Mutating an antibody against a staphylococcal LSM domain protein

The starting design is an antibody Fv whose heavy-chain loops sit on a largely aromatic patch, and whose light-chain loops face an acidic stretch, of an LSM domain protein from Staphylococcus marylandisciuri. All structures and binding effects here come from computation, not experiment.

Target: MSFKLWEFEYKQVEMRLDNGKILKGTAFDFDDKEDNDSGYDSISIKTAGGTFDIDENRIVSIKEIK

Starting design: VH: EVQLVESGPALVKPTQTLTLTCSFSGFSLSTSRVYVSWIRQPPGKALEWLALIVILESSDYITYSSSLKTRLTISKDTSKSQVVLTMTNMDPVDTATYYCARSGGSGPDPDKGFDLWGRGTLVTVSS VL: QPVLTQPPSASGTPGQRVTISCSGSSSKSRLRGVSWYQQVPGTAPKLLIYGKSNRASGVPDRFSGSKSATSASLAISGLQSEDEADYYCAAVAKGPDGRTVFGGGTKLTVL

A model of the two together, with the target as the first chain:
Amino acid sequence: MSFKLWEFEYKQVEMRLDNGKILKGTAFDFDDKEDNDSGYDSISIKTAGGTFDIDENRIVSIKEIK
Amino acid sequence: EVQLVESGPALVKPTQTLTLTCSFSGFSLSTSRVYVSWIRQPPGKALEWLALIVILESSDYITYSSSLKTRLTISKDTSKSQVVLTMTNMDPVDTATYYCARSGGSGPDPDKGFDLWGRGTLVTVSS
Amino acid sequence: QPVLTQPPSASGTPGQRVTISCSGSSSKSRLRGVSWYQQVPGTAPKLLIYGKSNRASGVPDRFSGSKSATSASLAISGLQSEDEADYYCAAVAKGPDGRTVFGGGTKLTVL
Repeated sequence: MSFKLWEFEYKQVEMRLDNGKILKGTAFDFDDKEDNDSGYDSISIKTAGGTFDIDENRIVSIKEIK
Repeated sequence: EVQLVESGPALVKPTQTLTLTCSFSGFSLSTSRVYVSWIRQPPGKALEWLALIVILESSDYITYSSSLKTRLTISKDTSKSQVVLTMTNMDPVDTATYYCARSGGSGPDPDKGFDLWGRGTLVTVSS
Repeated sequence: QPVLTQPPSASGTPGQRVTISCSGSSSKSRLRGVSWYQQVPGTAPKLLIYGKSNRASGVPDRFSGSKSATSASLAISGLQSEDEADYYCAAVAKGPDGRTVFGGGTKLTVL
């Protein structure tokens, strides 16, 4: 599934991952697939539990909250 | 045509507060995310980024250069299509051309470059 | 925050190819959001290259960009006298703040 991850930069988001995890926090650091070793677009998320860099192929859903 | 125009005083005295306005024409600040930065350049010297406002439909995101953040405030007035920068306690070393610039172009693609610049406004800080 | 290092000057003759480097100073972190600007003295900067190698609208294809994890390069082929200008790279620092960092600039002289 392809998302427009750049539209979520600096927004509060809820992100569900392919392993069932749900992350809530501030999205930041969108990176284009051509800049990533993985070959996928990516976005980072700052949560209460830490900061995570997430490739698009791991994302089941993402939505703005608040 | 999409344009940015900086306005403000050409001369300020040391310790005074500088207020600069960036006026937009040719596009709306209210219909899509907009990244607006202020950037300055002392005569004969390099470009220095100062502040960013990301204008979002939900809420704005604001960040500042770490070395200058105690002196800077950035804000917007969507109804006037303006972004405003305030810089306190001006000093002769702050003499520079001040630019406002938009990132992200006209499309939905992520913004990584300043694709639209104002012509700049020279601010001289002299006693 | 990363410091971006550019050579202070570069030169070439008409028709030659010139490259200008842009290096991160201390980071194992990847350069992100690299962009290149041309500034003719007395004018505002003009975007040349953004992302990895995308040219801005209206920029001739003799300008090209490339990027590795820790450095970037601007190449100008078929050098012309009007290419004499200052050139800046910029990158976006990692973290939620989204800060831009500029290189120190390179003065290109066309001999």

Numbering runs sequentially along each chain, not by an antibody scheme. Each round mutates the current lead, initially the starting design, and is judged against it.

Round 1. Heavy-chain Y61 rests on target Y10, and the light-chain G95 backbone hydrogen-bonds to target D29. What do Y to F at position 61 and G to K at position 95 do to affinity?

Result: Predicted affinity falls sharply. No reliable pose emerges, so contacts cannot explain why.

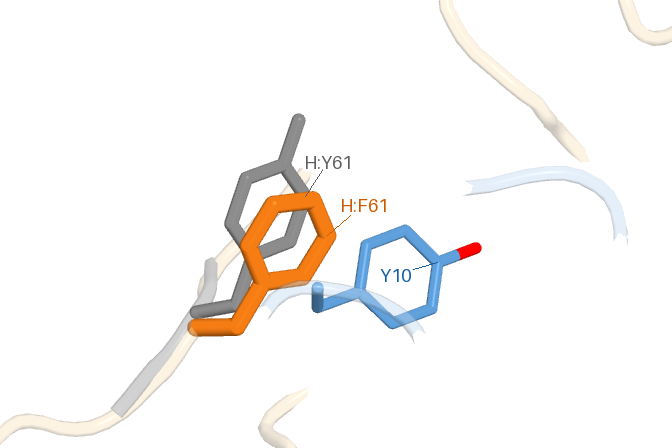
Heavy-chain Y to F at position 61 beside target Y10, with the old side chain gray, the new orange and the target blue. Only one of the repeated predictions is pictured each time, with dashes for its possible hydrogen bonds; only those that persist from model to model count as bonds in the text.

Round 2. Heavy-chain R33 hydrogen-bonds to the backbone of target W6, E7 and E9, while heavy-chain Y35 contacts target E9 and Y10. Do R to K at position 33 and Y to S at position 35 enhance binding?

Result: No, they reduce predicted binding. K33 only grazes the target and S35 has no stable contact, probably because both have less reach.

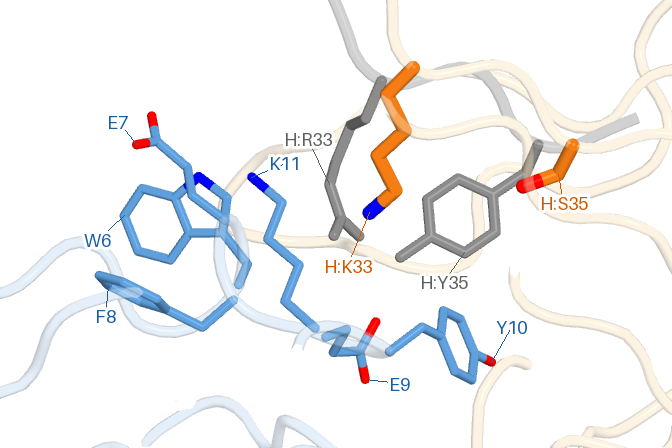
Heavy-chain R to K at position 33 and Y to S at position 35, with target W6 through K11.

Round 3. Heavy-chain P110 lies against target W6 and F30, and light-chain G98 skims target Y10. Do P to V at position 110 and G to W at position 98 leave binding intact?

Result: Yes, modelled binding is essentially untouched, and the current lead stays. V110 merely brushes W6 while W98 settles against Y10, so loss and gain may cancel.

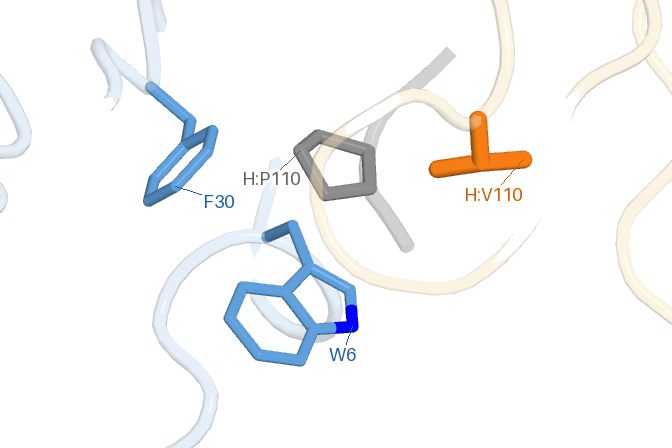
Heavy-chain P to V at position 110, with target W6 and F30.

Round 4. Heavy-chain Y35 hydrogen-bonds to target E9, and heavy-chain L56 touches target Y10 and K11. How do Y to K at position 35 and L to R at position 56 affect affinity?

Result: Computed affinity drops steeply. Without a dependable pose, the cause stays open.

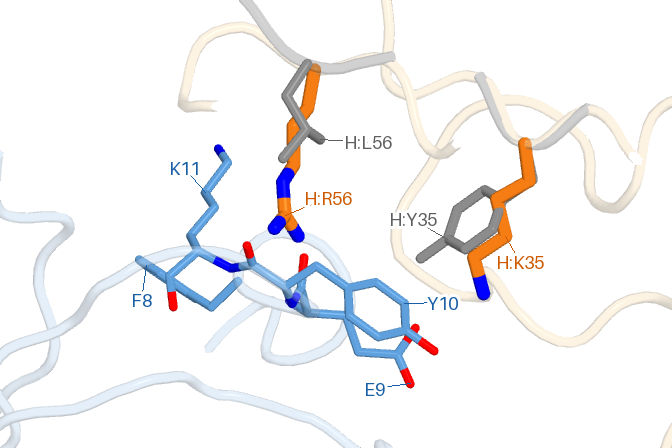
Heavy-chain Y to K at position 35 and L to R at position 56, with target F8 through K11.

Round 5. Light-chain R32 forms salt bridges with target D29 and D31, and the light-chain G95 backbone bonds to D29. Do R to K at position 32 and G to K at position 95 strengthen binding?

Result: No, predicted binding weakens. K32 hardly reaches the aspartates and K95 holds no contact, suggesting that positive charge alone is insufficient.

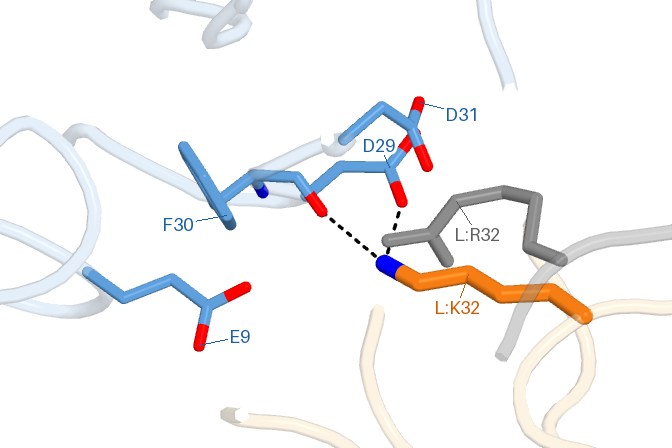
Light-chain R to K at position 32, with target D29 and D31.

Round 6. Heavy-chain E57 has no lasting contact, and heavy-chain Y61 rests on target Y10. Does binding survive E to D at position 57 and Y to F at position 61?

Result: Yes, predicted binding improves, and both mutations enter the current lead. D57 forms a salt bridge with target K11, despite nearby target E64, and F61 stays against Y10. The shorter acid may place its charge better, though neither mutation is tested alone.

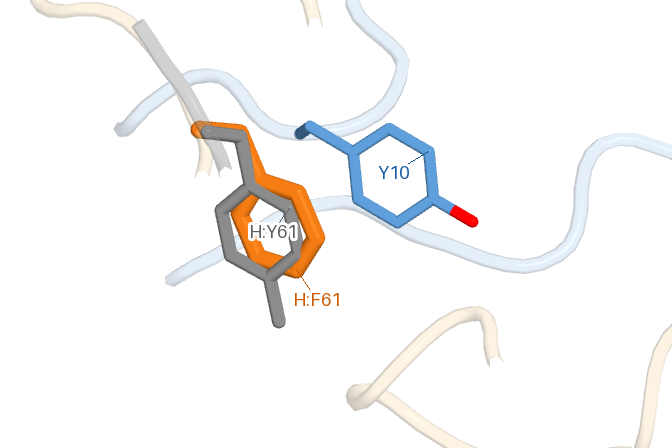
Heavy-chain Y to F at position 61, with target Y10.

Round 7. Heavy-chain F61 touches target Y10, while light-chain K52 pairs with target E34 and lies against target D35. What do F to L at position 61 and K to N at position 52 do to affinity?

Result: They greatly reduce predicted affinity. Losing a ring and a charge could matter, but the pose is too uncertain to tell.

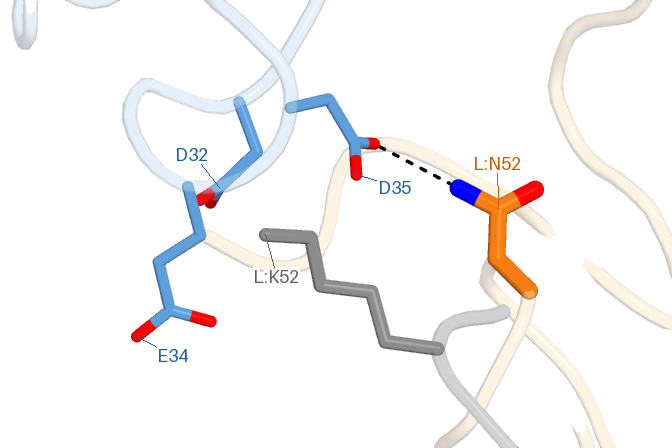
Light-chain K to N at position 52, with target D32, E34 and D35.

Round 8. Light-chain K94 forms a salt bridge with target D53, and the light-chain G95 backbone bonds to target D29. Do K to F at position 94 and G to T at position 95 enhance binding?

Result: No, modelled binding is much weaker. F94 meets target F28, D29 and S44, while T95 grazes F28. The new packing apparently cannot replace the polar links.

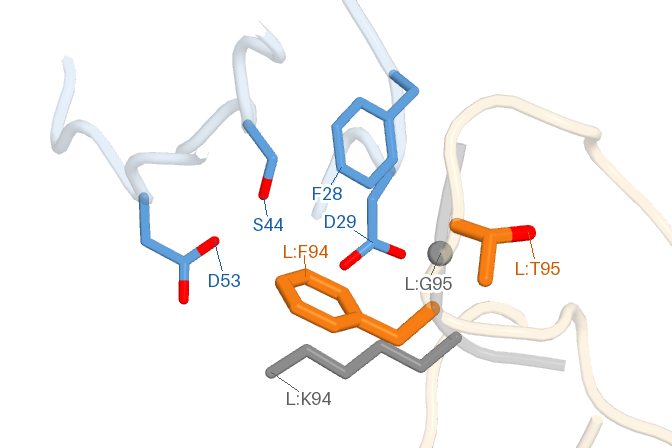
Light-chain K to F at position 94 and G to T at position 95, with target F28, D29, S44 and D53.

Round 9. Heavy-chain F61 and P108 rest on target Y10 and W6, respectively. Do F to Y at position 61 and P to G at position 108 leave binding intact?

Result: No, they severely impair predicted binding. Y61 still meets Y10, but G108 and neighbouring heavy-chain G107 lose their hold on W6. Glycine may loosen a loop that proline stiffens.

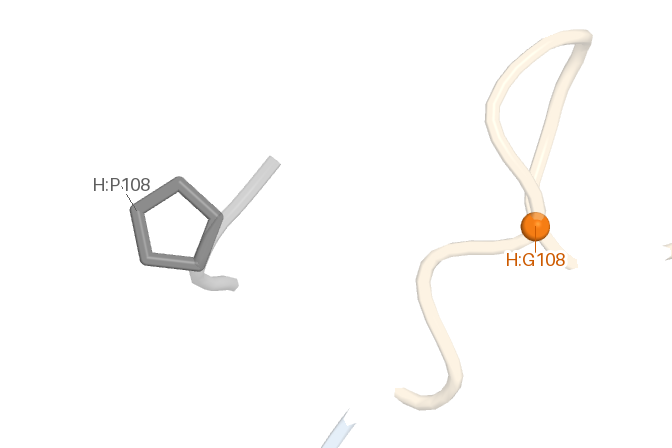
Heavy-chain P to G at position 108.

Round 10. Heavy-chain D109 sits near the like-charged target D32, and light-chain P96 touches target F28 and K46. How do D to L at position 109 and P to L at position 96 affect affinity?

Result: Computed affinity falls. L109 makes only glancing contacts, L96 keeps F28 but loses K46, and heavy-chain G107 loses its bond to target W6. These losses may outweigh any relief from repulsion.

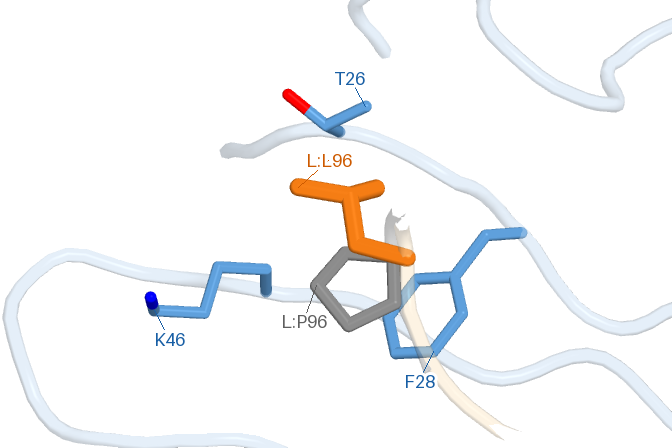
Light-chain P to L at position 96, with target F28 and K46.

Round 11. Heavy-chain D109 remains near target D32, while heavy-chain D111 has no stable contact. Do D to L at position 109 and D to I at position 111 enhance binding?

Result: Yes, predicted binding strengthens, and both are carried forward. Neither new residue steadily touches the target, and some contacts with target W6 and Y10 lapse. However, heavy-chain K112 now engages target F30, and light-chain G33 bonds to target D35. Shedding negative charge near an acidic surface plausibly helps.

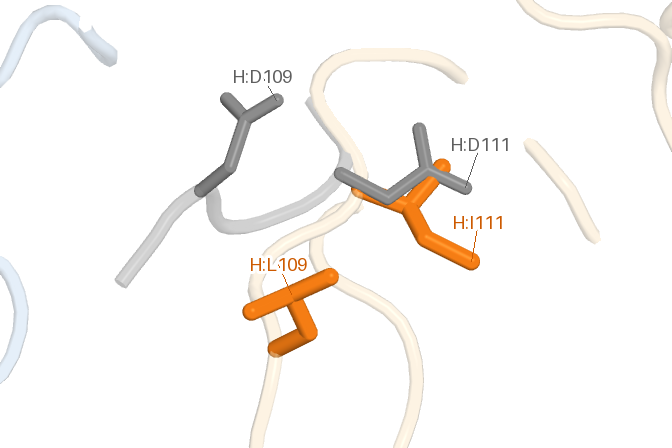
Heavy-chain D to L at position 109 and D to I at position 111.

Round 12. Heavy-chain R33 bonds to the target backbone and lies against target E7 and E9, while heavy-chain F61 touches target Y10. Does binding withstand R to K at position 33 and F to L at position 61?

Result: No, modelled binding suffers heavily. K33 keeps the backbone bonds without the packing, L61 still meets Y10, and heavy-chain L56 and D57 release target K11. The flat arginine tip and aromatic ring may fit more closely than their replacements.

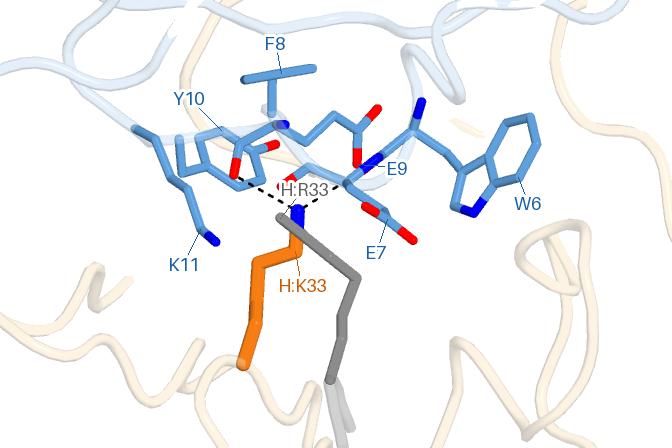
Heavy-chain R to K at position 33, with target W6 through K11.

Round 13. Heavy-chain V54 touches target Y10, while light-chain R32 bridges target D29 and D31 and bonds to the target F30 backbone. What do V to A at position 54 and R to K at position 32 do to affinity?

Result: Predicted affinity drops sharply. Both replacements scarcely reach their partners. Alanine is probably too small, and lysine lacks arginine's broad array of hydrogen-bond donors.

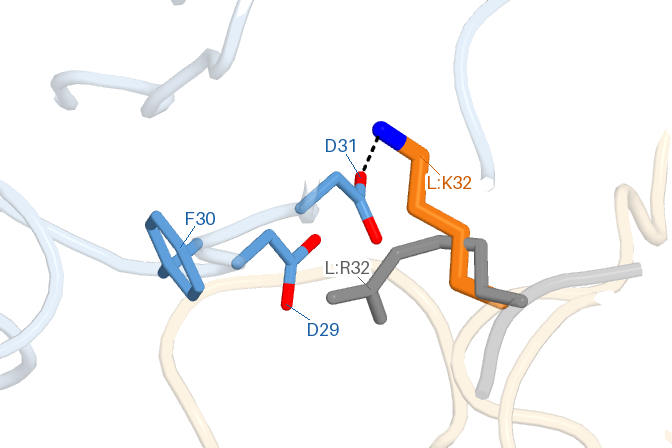
Light-chain R to K at position 32, with target D29, F30 and D31.

Round 14. The light-chain G33 backbone bonds to target D35, and light-chain T100 has no regular partner. Do G to P at position 33 and T to R at position 100 enhance binding?

Result: Yes, computed binding improves, and both join the current lead. P33 nestles against D35, R100 hydrogen-bonds to target Y10, and heavy-chain Y35 regains its Y10 contact. A stiffer loop, longer reach or both may contribute.

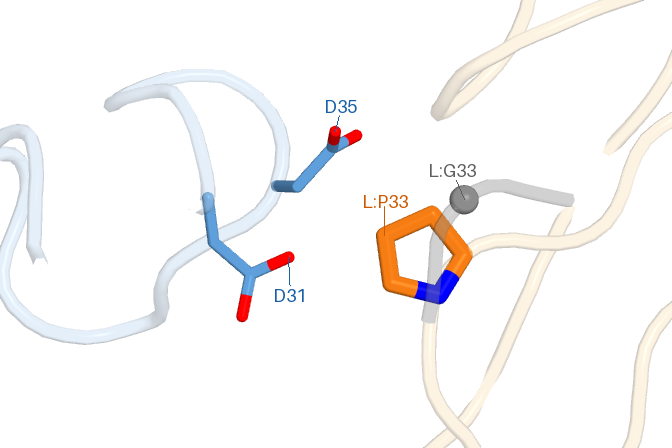
Light-chain G to P at position 33, with target D31 and D35.

Round 15. Heavy-chain R33 grips the backbone of target W6, E7 and E9, and the heavy-chain P108 backbone bonds to W6. Do R to F at position 33 and P to V at position 108 leave binding intact?

Result: No, predicted binding is far weaker. F33 touches only E7, and V108 skims W6. A phenyl ring cannot supply arginine's hydrogen bonds, which likely explains part of the loss.

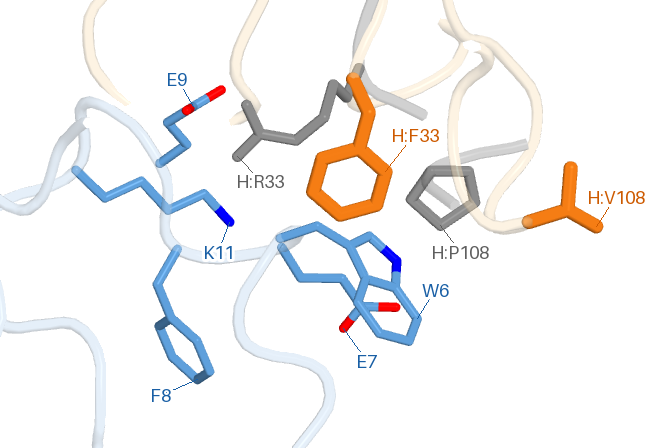
Heavy-chain R to F at position 33 and P to V at position 108, with target W6, E7 and E9.

Round 16. Heavy-chain F61 rests on target Y10, and light-chain P33 on target D35. How do F to Y at position 61 and P to R at position 33 affect affinity?

Result: They reduce predicted affinity. Y61 retains Y10, and the new arginine forms a salt bridge with target E9 and bonds to target F30 and D35. Yet light-chain R30, K52 and R100 lose their links to target D37, D35 and Y10, respectively, suggesting that it disturbs its neighbours.

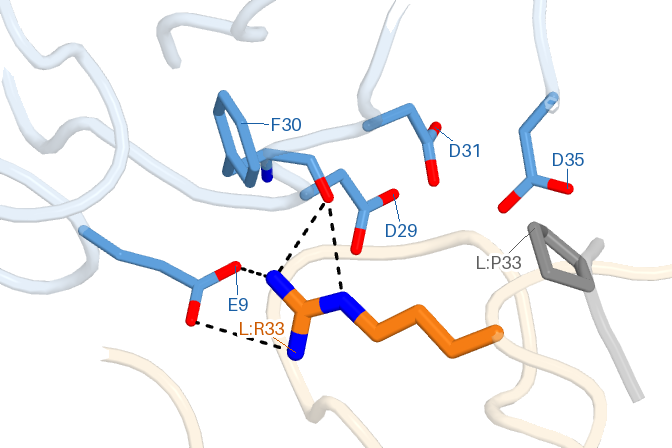
Light-chain P to R at position 33, with target E9, F30 and D35.

The best design comes from round 14 and is predicted, with a confidently modelled interface, to bind far better than the start. It carries heavy-chain D57, F61, L109 and I111, and light-chain P33 and R100.

Final design: VH: EVQLVESGPALVKPTQTLTLTCSFSGFSLSTSRVYVSWIRQPPGKALEWLALIVILDSSDFITYSSSLKTRLTISKDTSKSQVVLTMTNMDPVDTATYYCARSGGSGPLPIKGFDLWGRGTLVTVSS VL: QPVLTQPPSASGTPGQRVTISCSGSSSKSRLRPVSWYQQVPGTAPKLLIYGKSNRASGVPDRFSGSKSATSASLAISGLQSEDEADYYCAAVAKGPDGRRVFGGGTKLTVL

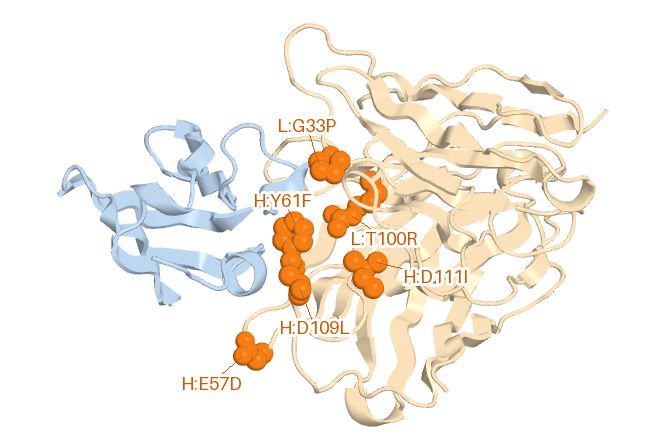
The final complex, with the target pale blue, the binder pale orange and the mutated side chains as orange spheres.

Because mutations come in pairs, single-position preferences remain inferences. The predictions favor arginine at heavy-chain 33 for the target backbone around E7, and at light-chain 32 for target D29 and D31. Around target Y10 and K11, they favor heavy-chain Y35, V54, L56 and F61 for packing, with heavy-chain D57 and light-chain R100 as polar partners. They also favor prolines at heavy-chain 108 and light-chain 33 and 96, glycine at light-chain 95, lysines at light-chain 52 and 94, and uncharged residues at heavy-chain 109 and 111. They argue against swapping the anchoring arginines for lysine, shrinking the side chains around target Y10, or adding positive charge merely because the target is acidic.